What makes a better minibinder against ribosome-binding factor A

The target, ribosome-binding factor A from Hydrogenothermaceae (possibly one domain of it): MREKSHRMEKVNSMLKKELSEIISEEIALSKDNFITVSFVDTTADLSEAQVFISALKDEEEILEVLNKQSGHIRYVLGKRIRIKKTPKLLFKKDIFELNISL

The starting binder, an 83-residue helical miniprotein: SEKLIKLFKEKLEFAKKFIDNSNISSFYRIFEKIINDDYDLEEIVKEMTELINEIQKEDSPDSDFLSEILTLLIKLLKIIEQQ

Folding the sequences together gives this model.
Amino acid sequence: MREKSHRMEKVNSMLKKELSEIISEEIALSKDNFITVSFVDTTADLSEAQVFISALKDEEEILEVLNKQSGHIRYVLGKRIRIKKTPKLLFKKDIFELNISL
Amino acid sequence: SEKLIKLFKEKLEFAKKFIDNSNISSFYRIFEKIINDDYDLEEIVKEMTELINEIQKEDSPDSDFLSEILTLLIKLLKIIEQQ
Repeated sequence: MREKSHRMEKVNSMLKKELSEIISEEIALSKDNFITVSFVDTTADLSEAQVFISALKDEEEILEVLNKQSGHIRYVLGKRIRIKKTPKLLFKKDIFELNISL
Repeated sequence: SEKLIKLFKEKLEFAKKFIDNSNISSFYRIFEKIINDDYDLEEIVKEMTELINEIQKEDSPDSDFLSEILTLLIKLLKIIEQQ
């Protein structure tokens, strides 16, 4: 239970780092904008990862581009990571107050 | 946005006291510029991008906490830019 949660935290942290690098290389931005990966939520069987992003501007357009290119991004990700399975990627808007506890 | 500012300050003060990280001063500098409306948009985006990249290079429990603070700072900037 706690060990399983810690393993998934490591997977999510690794995916967050790798996807941040891939996105920065693949998505061209104007100088008054940025994209950040807020967090990644991966299923325990590694079949799917929800990737929550935030951008200063044009979030809906950026999400459309990311999801249209999700297969390409997944392919690049698969070359960078060394886990049993490269998850399918679903990019979502970060609208949650994600466990930012007081 | 008052609730967000309060939460950001609380988490950043905790980080200052308990986390020895060179990026903490950048959080304070950027925050002060944002709340005082004392920034050029392209320059603040450049500063934010540099901070984002520095935080994402780290792989530790401290970097996860700093990432949470970064998320708050980003939300604050978005709110102010919408006004």

The site spans a target helix bearing Ser13, Lys16, Lys17 and Ser20, strands bearing Phe34, Thr36, Ser54 and Ala55, and nearby residues including Asp32, Leu56, Glu59 and Asp94. The binder meets it mainly with its third and fourth helices. All structures and binding changes here come from computation, with nothing measured in the lab. Every mutation is in the binder, and each variant is built on and compared with the baseline, the best design up to that point.

1. After Phe14 to Lys and Ser60 to Pro, is the binder predicted to hold the target more or less avidly? Much less avidly, it seems. Neither original residue keeps a steady contact with the target, and the variant has no reliable docked position, so contacts cannot explain the loss. Lysine in helix 1 may disturb the binder's core, or proline may alter the start of helix 4. The starting design remains the baseline.

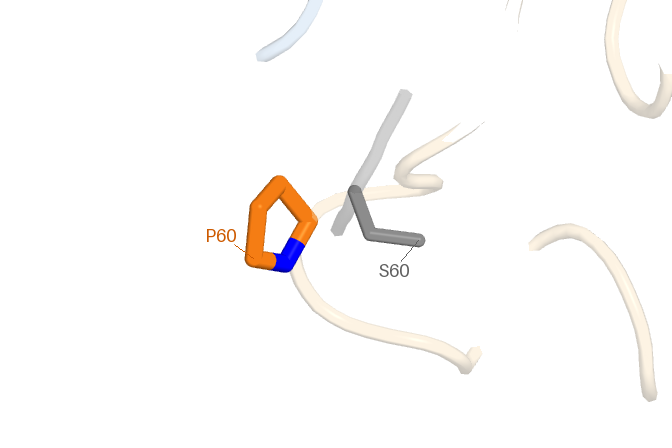
Ser60 to Pro is laid onto the earlier design's pose, with the old side chain gray and the new one orange; target residues, blue in the close-ups, are too distant to appear here. The close-ups each come from a single predicted structure, whose polar contacts are dashed; a bond that most other predictions lack is treated as absent in the text.

2. Is the binder expected to be worse than the baseline after Gln56 to Lys and Asp59 to Glu? Yes, far worse. Gln56, in helix 3, hydrogen-bonds to the target's Ser20, while Asp59, in the following loop, only grazes the target's Ser13. The variant cannot be placed with confidence. A new positive charge near the target's Lys16 and Lys17 could be unfavorable, though either mutation may be responsible. Neither is kept.

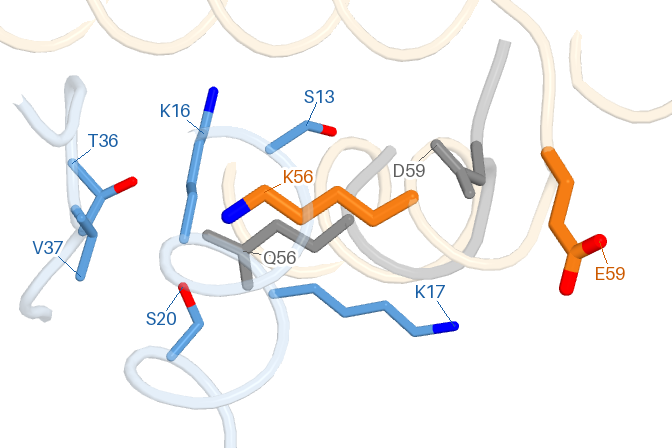
Gln56 to Lys and Asp59 to Glu are laid onto the earlier pose, near target Ser13, Lys16, Lys17 and Ser20.

3. Which direction does predicted binding move with Asn23 to Tyr and Ile74 to Leu? Upward. Position 23, in helix 2, has no lasting target contact with either residue. In helix 4, Ile74 rests on the target's Phe34 and Thr36, and Leu74 extends that reach to Ser54, Ala55 and Leu56. The pose shifts, bringing the binder's Leu41 against target Leu56 and its Asp64 against target Lys16, while hydrogen bonds to target Ser20 and Ser54 disappear. Leucine, which branches farther from the backbone, may fit this largely nonpolar patch better, although its effect is not separated from the tyrosine's. Both mutations enter the baseline.

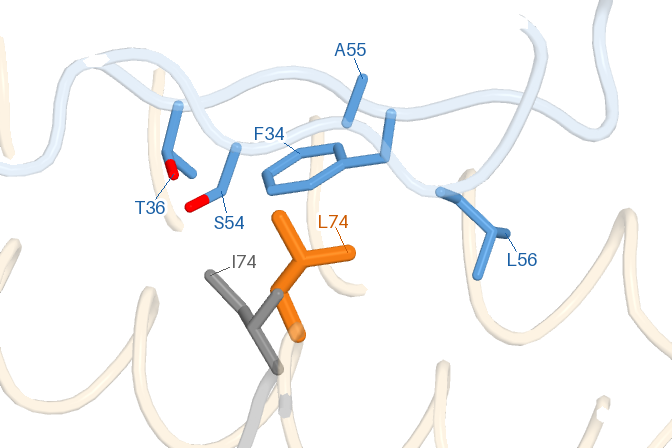
Ile74 to Leu is shown with target Phe34, Thr36, Ser54, Ala55 and Leu56.

4. With Leu4 to Ala and Asp64 to Asn, is binding expected to be more or less avid? Less avid, it seems. In helix 1, Leu4 leans on the target's Leu98, which alanine hardly reaches. In helix 4, Asp64 forms a salt bridge with the target's Lys16, whereas neutral Asn64 touches and hydrogen-bonds to the target's Ser13 instead. The lost charge pair, the lost hydrophobic contact or both could account for the decline. The baseline stands.

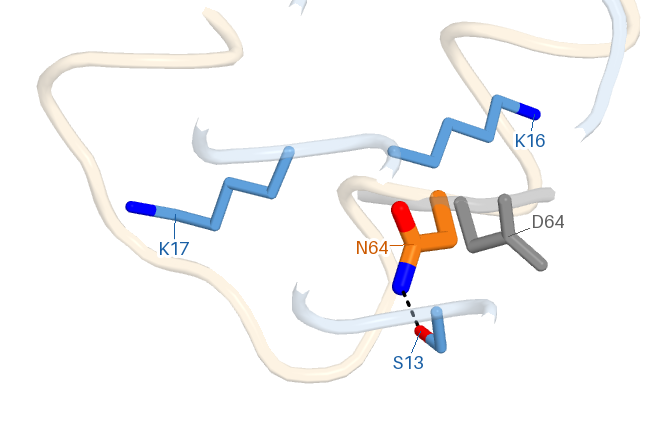
Asp64 to Asn is shown with target Ser13, Lys16 and Lys17.

5. Does Asp59 to Tyr make a worse binder than the baseline in the prediction? Yes, a much worse one. Neither side chain at this loop position contacts the target steadily. Elsewhere, the binder's Ile52 leaves target Phe34 as its Val45 arrives there, and its Pro61 and Lys75 meet target Lys17 and Glu97. These changes do not explain so large a drop. Aspartate may help shape the turn into helix 4, which would also fit the result with glutamate in variant 2. Asp59 stays.

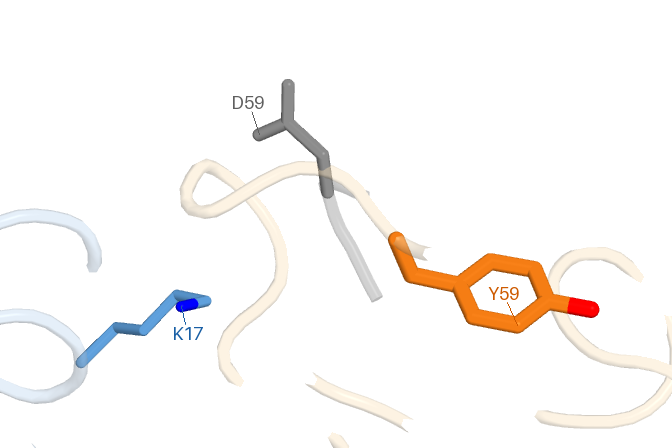
Asp59 to Tyr is shown with target Lys17.

6. Which way does modelled binding go with Ile52 to Pro? Downward. Ile52, in helix 3, lies against the target's Phe34, and proline loses that contact. The binder's Leu41 also leaves target Leu56, and its Ser67 stops hydrogen-bonding to target Lys16. Proline cannot donate the backbone hydrogen bond that a helix relies on, so a distorted helix 3 is a plausible cause. The mutation is dropped.

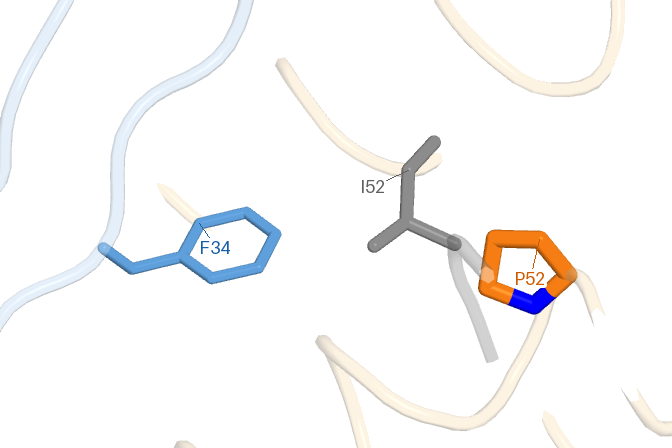
Ile52 to Pro is shown with target Phe34.

7. After Leu70 to Lys and Lys75 to Met, does the modelled binder attach more or less avidly? Far less avidly, it appears. Both positions are in helix 4, where Leu70 sits against the target's Phe34 and Lys75 forms a salt bridge with the target's Asp94. No dependable pose emerges for the variant. It puts a charge where a hydrophobic contact was and removes the charge from an ion pair, and either could be costly. The baseline is unchanged.

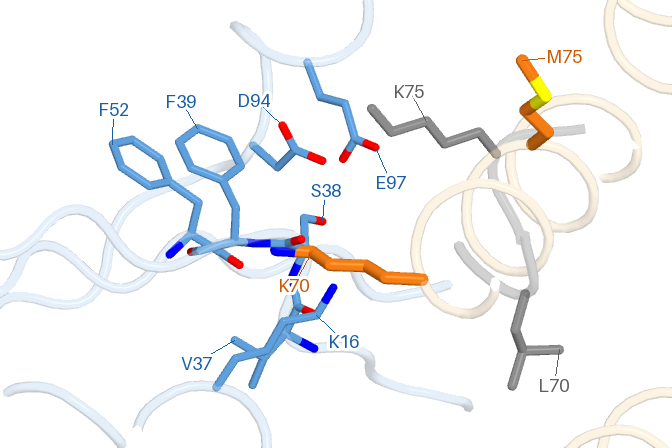
Leu70 to Lys and Lys75 to Met are laid onto the earlier pose, among target residues including Lys16, Val37, Phe39, Asp94 and Glu97.

8. Is the predicted binder worse than the baseline after Asp64 to Tyr? Yes, by a wide margin. Asp64 lies against the target's Lys16 and pairs with its charge, and with tyrosine the binder's placement becomes uncertain. This mutation comes alone, so position 64 itself matters. A bulky neutral ring cannot make the salt bridge and may also crowd the target helix. Asp64 is retained.

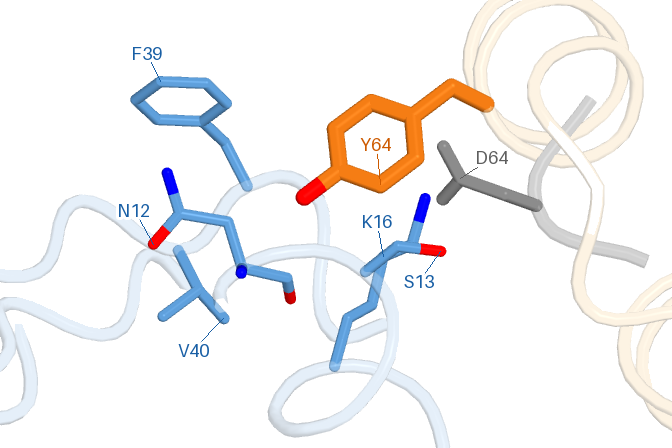
Asp64 to Tyr is shown with target Asn12, Ser13, Lys16, Phe39 and Val40.

9. Where does computed binding head with Leu7 to Lys and Lys78 to Arg? Downward. Position 7, in helix 1, has no steady target contact before or after. Lys78, in helix 4, hydrogen-bonds to the backbone of target Ala55, lies along Ala55 and Leu56, and forms a salt bridge with target Glu59. Arginine keeps only the salt bridge and comes close to the like-charged target Lys93. The binder's Leu41 and Leu74 also lose target Leu56. Lysine's slimmer tip may fit better here, though Lys7 could also unsettle the binder's fold. Neither mutation carries forward.

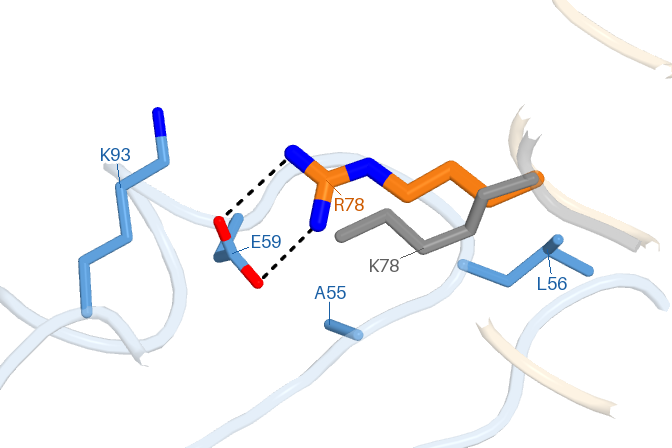
Lys78 to Arg is shown with target Ala55, Leu56, Glu59 and Lys93.

10. After Leu41 to Ser, is the target predicted to be bound more or less avidly? Less avidly, it seems. Leu41, in helix 3, covers the target's Asp32 and Leu56, while serine merely brushes Asp32. The binder's Val45 picks up target Phe34, evidently without making up the difference. A small polar side chain probably leaves too much of this edge uncovered. Leu41 stays.

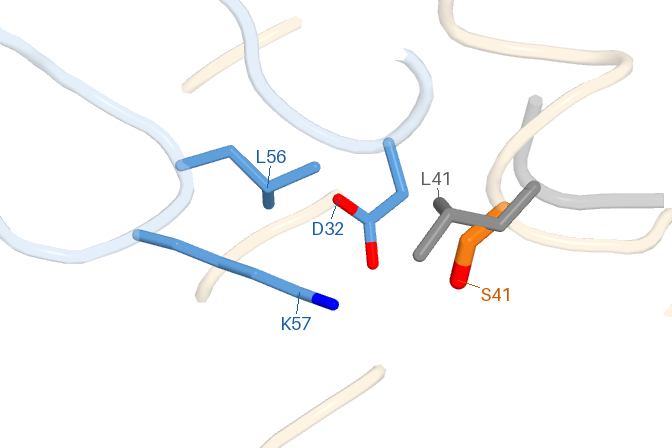
Leu41 to Ser is shown with target Asp32, Leu56 and Lys57.

11. Is the binder expected to be worse than the baseline after Ser63 to Phe? No, it is predicted to bind better. Ser63, in helix 4, makes no regular contact with the target, but phenylalanine settles against the target's Lys16 and Lys17. Lysine has a long hydrocarbon stem that an aromatic ring can cover while leaving the charged tip free. That added surface likely explains the gain, even though the binder's Asp64 packs less against target Lys16. Phe63 joins the baseline.

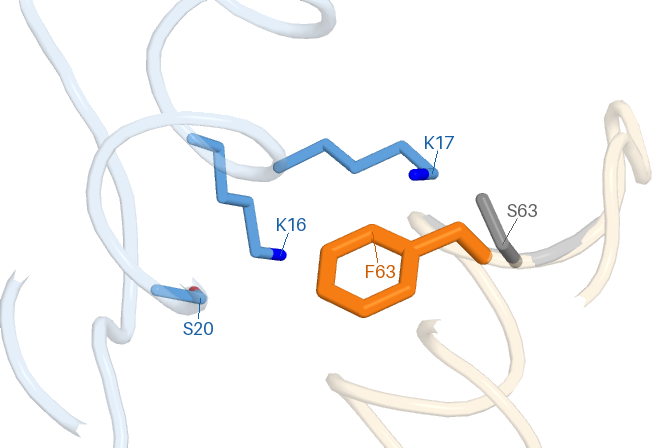
Ser63 to Phe is shown with target Lys16, Lys17 and Ser20.

12. Which direction does predicted binding take with Thr49 to Arg? Neither; it stays about flat. Thr49, in helix 3, just skims the target's Phe34. Arginine lies against that ring and hydrogen-bonds to the backbone of target Ser30 and Asn33, while the binder's Val45 loses target Asn33. The new bonds may only repay the cost of displacing water and pinning down a flexible side chain. The baseline keeps Thr49.

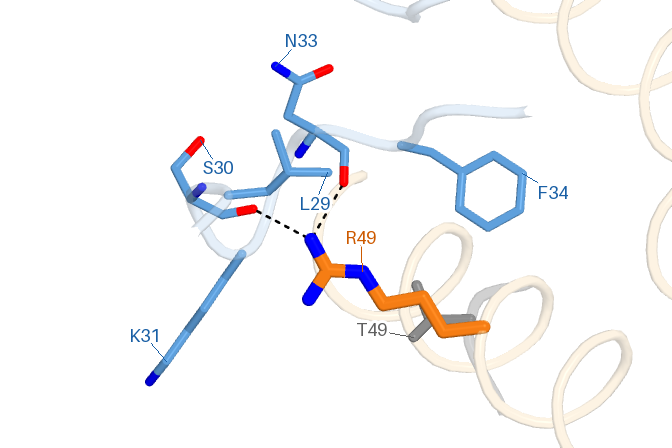
Thr49 to Arg is shown with target Ser30, Asn33 and Phe34.

13. After Ile52 to Asp and Glu68 to Asn, is modelled binding more or less avid? Much more avid, it seems. Asp52 still touches the target's Phe34, so a large hydrophobic residue is apparently unnecessary there. In helix 4, Glu68 scarcely meets the target's Lys16, but the shorter Asn68 hydrogen-bonds to it. The binder's Glu58 gains a backbone hydrogen bond to target Lys17 and its Ser60 meets target Ser13, while its Ser67 gives up a bond to target Lys16 and its Val45 leaves target Asn33. Better seating against the target helix may underlie the gain, but neither mutation can be credited alone. Both pass into the baseline.

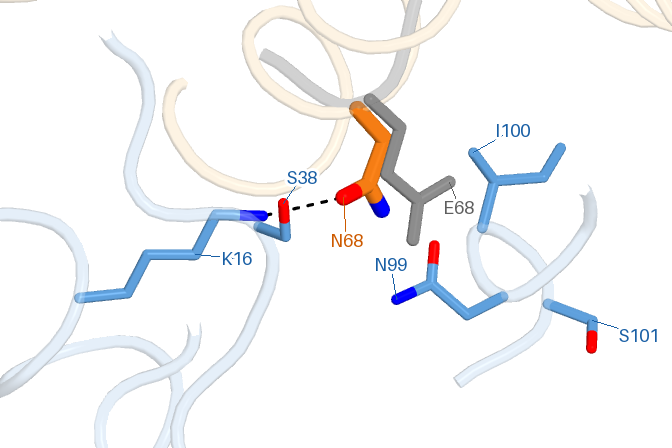
Glu68 to Asn is shown with target Lys16, Ser38, Asn99, Ile100 and Ser101.

14. Do Thr49 to Ser and Asn68 to Asp give a worse predicted binder than the baseline? No, it comes out about the same. Serine, like threonine, only grazes the target's Phe34. Asp68 turns the hydrogen bond with target Lys16 into a salt bridge and also touches target Ile100. Unless the two mutations offset each other, a short side chain that engages this lysine seems to serve whether charged or neutral. The baseline is left as it is.

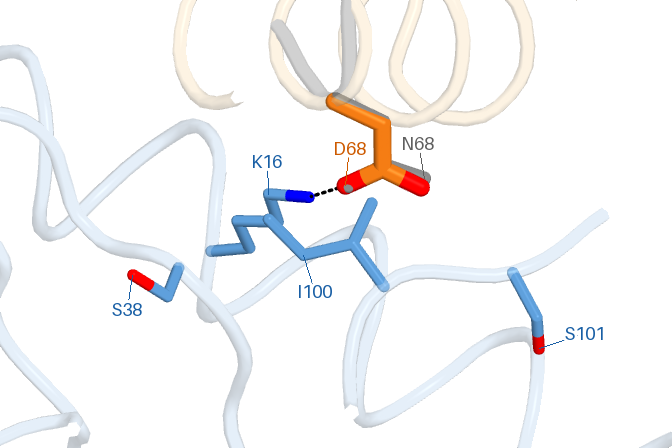
Asn68 to Asp is shown with target Lys16, Ser38, Ile100 and Ser101.

15. Which way does computed binding move with Glu10 to Ile and Thr49 to Arg? Nowhere much; it stays roughly level. Position 10, in helix 1, has no persistent target contact with either residue. Arg49 again rests on target Phe34 and bonds to the backbone of target Ser30 and Asn33. As in variant 12, the extra contacts bring no evident benefit, and neither mutation is adopted.

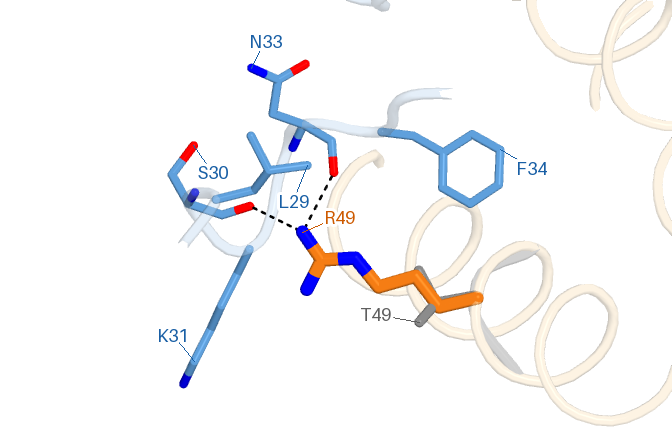
Thr49 to Arg is shown with target Leu29, Ser30, Lys31, Asn33 and Phe34.

16. After Phe63 to Ile and Lys78 to Gly, is the binder expected to bind more or less avidly? Far less avidly, it appears. In this baseline Phe63 spans the target's Lys16, Lys17 and Ser20, of which isoleucine reaches only Lys17. Gly78 gives up lysine's contacts with target Ala55 and Glu59 and hardly meets target Leu56. The binder's Glu58 and Ser60 also lose their hold on the target helix. Both ends of helix 4 appear loosened, though each mutation's share is unknown. The baseline holds.

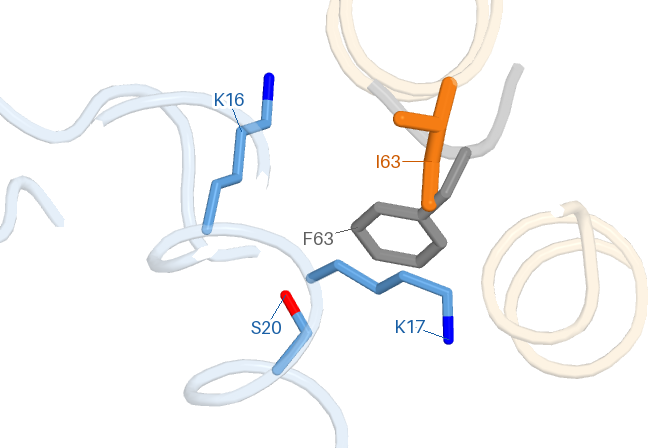
Phe63 to Ile is shown with target Lys16, Lys17 and Ser20.

17. Is the modelled binder worse than the baseline after Asp64 to Glu and Ser67 to Gly? Yes, it is predicted to bind worse. Glu64 still hydrogen-bonds to target Ser13 and touches target Lys16, but the salt bridge is gone despite the conserved charge. Gly67 loses serine's light contact with target Lys16 and Val37, and the binder's Ser60 and Phe63 come away from target Ser13 and Ser20, respectively. Glutamate may be too long to pair well here, and glycine may weaken helix 4. Neither is kept.

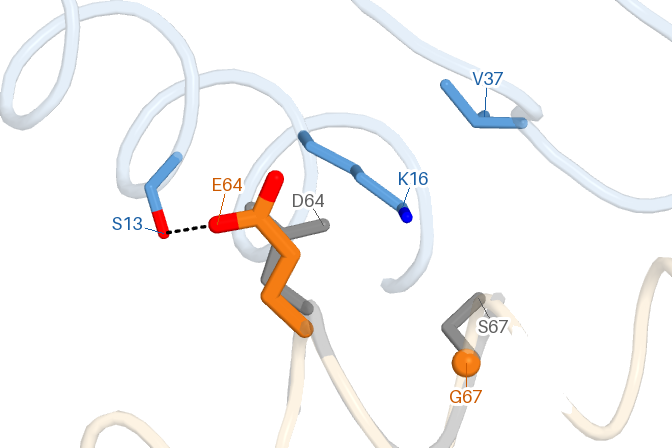
Asp64 to Glu and Ser67 to Gly are shown with target Ser13, Lys16 and Val37.

The best design overall is variant 13, which carries Asn23 to Tyr, Ile52 to Asp, Ser63 to Phe, Glu68 to Asn and Ile74 to Leu. It is predicted to bind far better than the starting design, with a confidently modelled interface.

Its sequence: SEKLIKLFKEKLEFAKKFIDNSYISSFYRIFEKIINDDYDLEEIVKEMTELDNEIQKEDSPDFDFLSNILTLLLKLLKIIEQQ

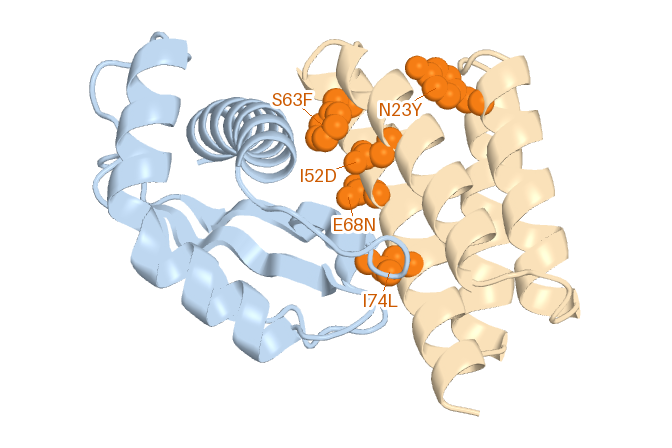
The final complex shows the target in pale blue and the binder in pale orange, with side chains that differ from the start as orange spheres.

The predictions favor a binder whose helix 4 grips both the target's helix and its strands. Against the target helix, they favor an aromatic ring at binder position 63 to cover Lys16 and Lys17, aspartate at 64 to pair with Lys16, and a short polar residue, asparagine or aspartate, at 68. Over target Phe34, Thr36 and Leu56, they favor nonpolar side chains, with leucine at binder positions 70 and 74. The binder's Lys75 and Lys78 complement target Asp94 and Glu59, and its Leu41 covers the edge at target Asp32. Single mutations support Leu41, Phe63 and Asp64 directly, while the evidence for the others comes from paired changes.

Binder position 49 appears tolerant, and position 52 accepts aspartate. The predictions argue against proline within helix 3, a small polar residue at 41, a bulky ring at 64, and replacing Asp59 in the loop. They also suggest caution with aspartate to glutamate or lysine to arginine, since the same charge on a different shape need not keep the same contacts.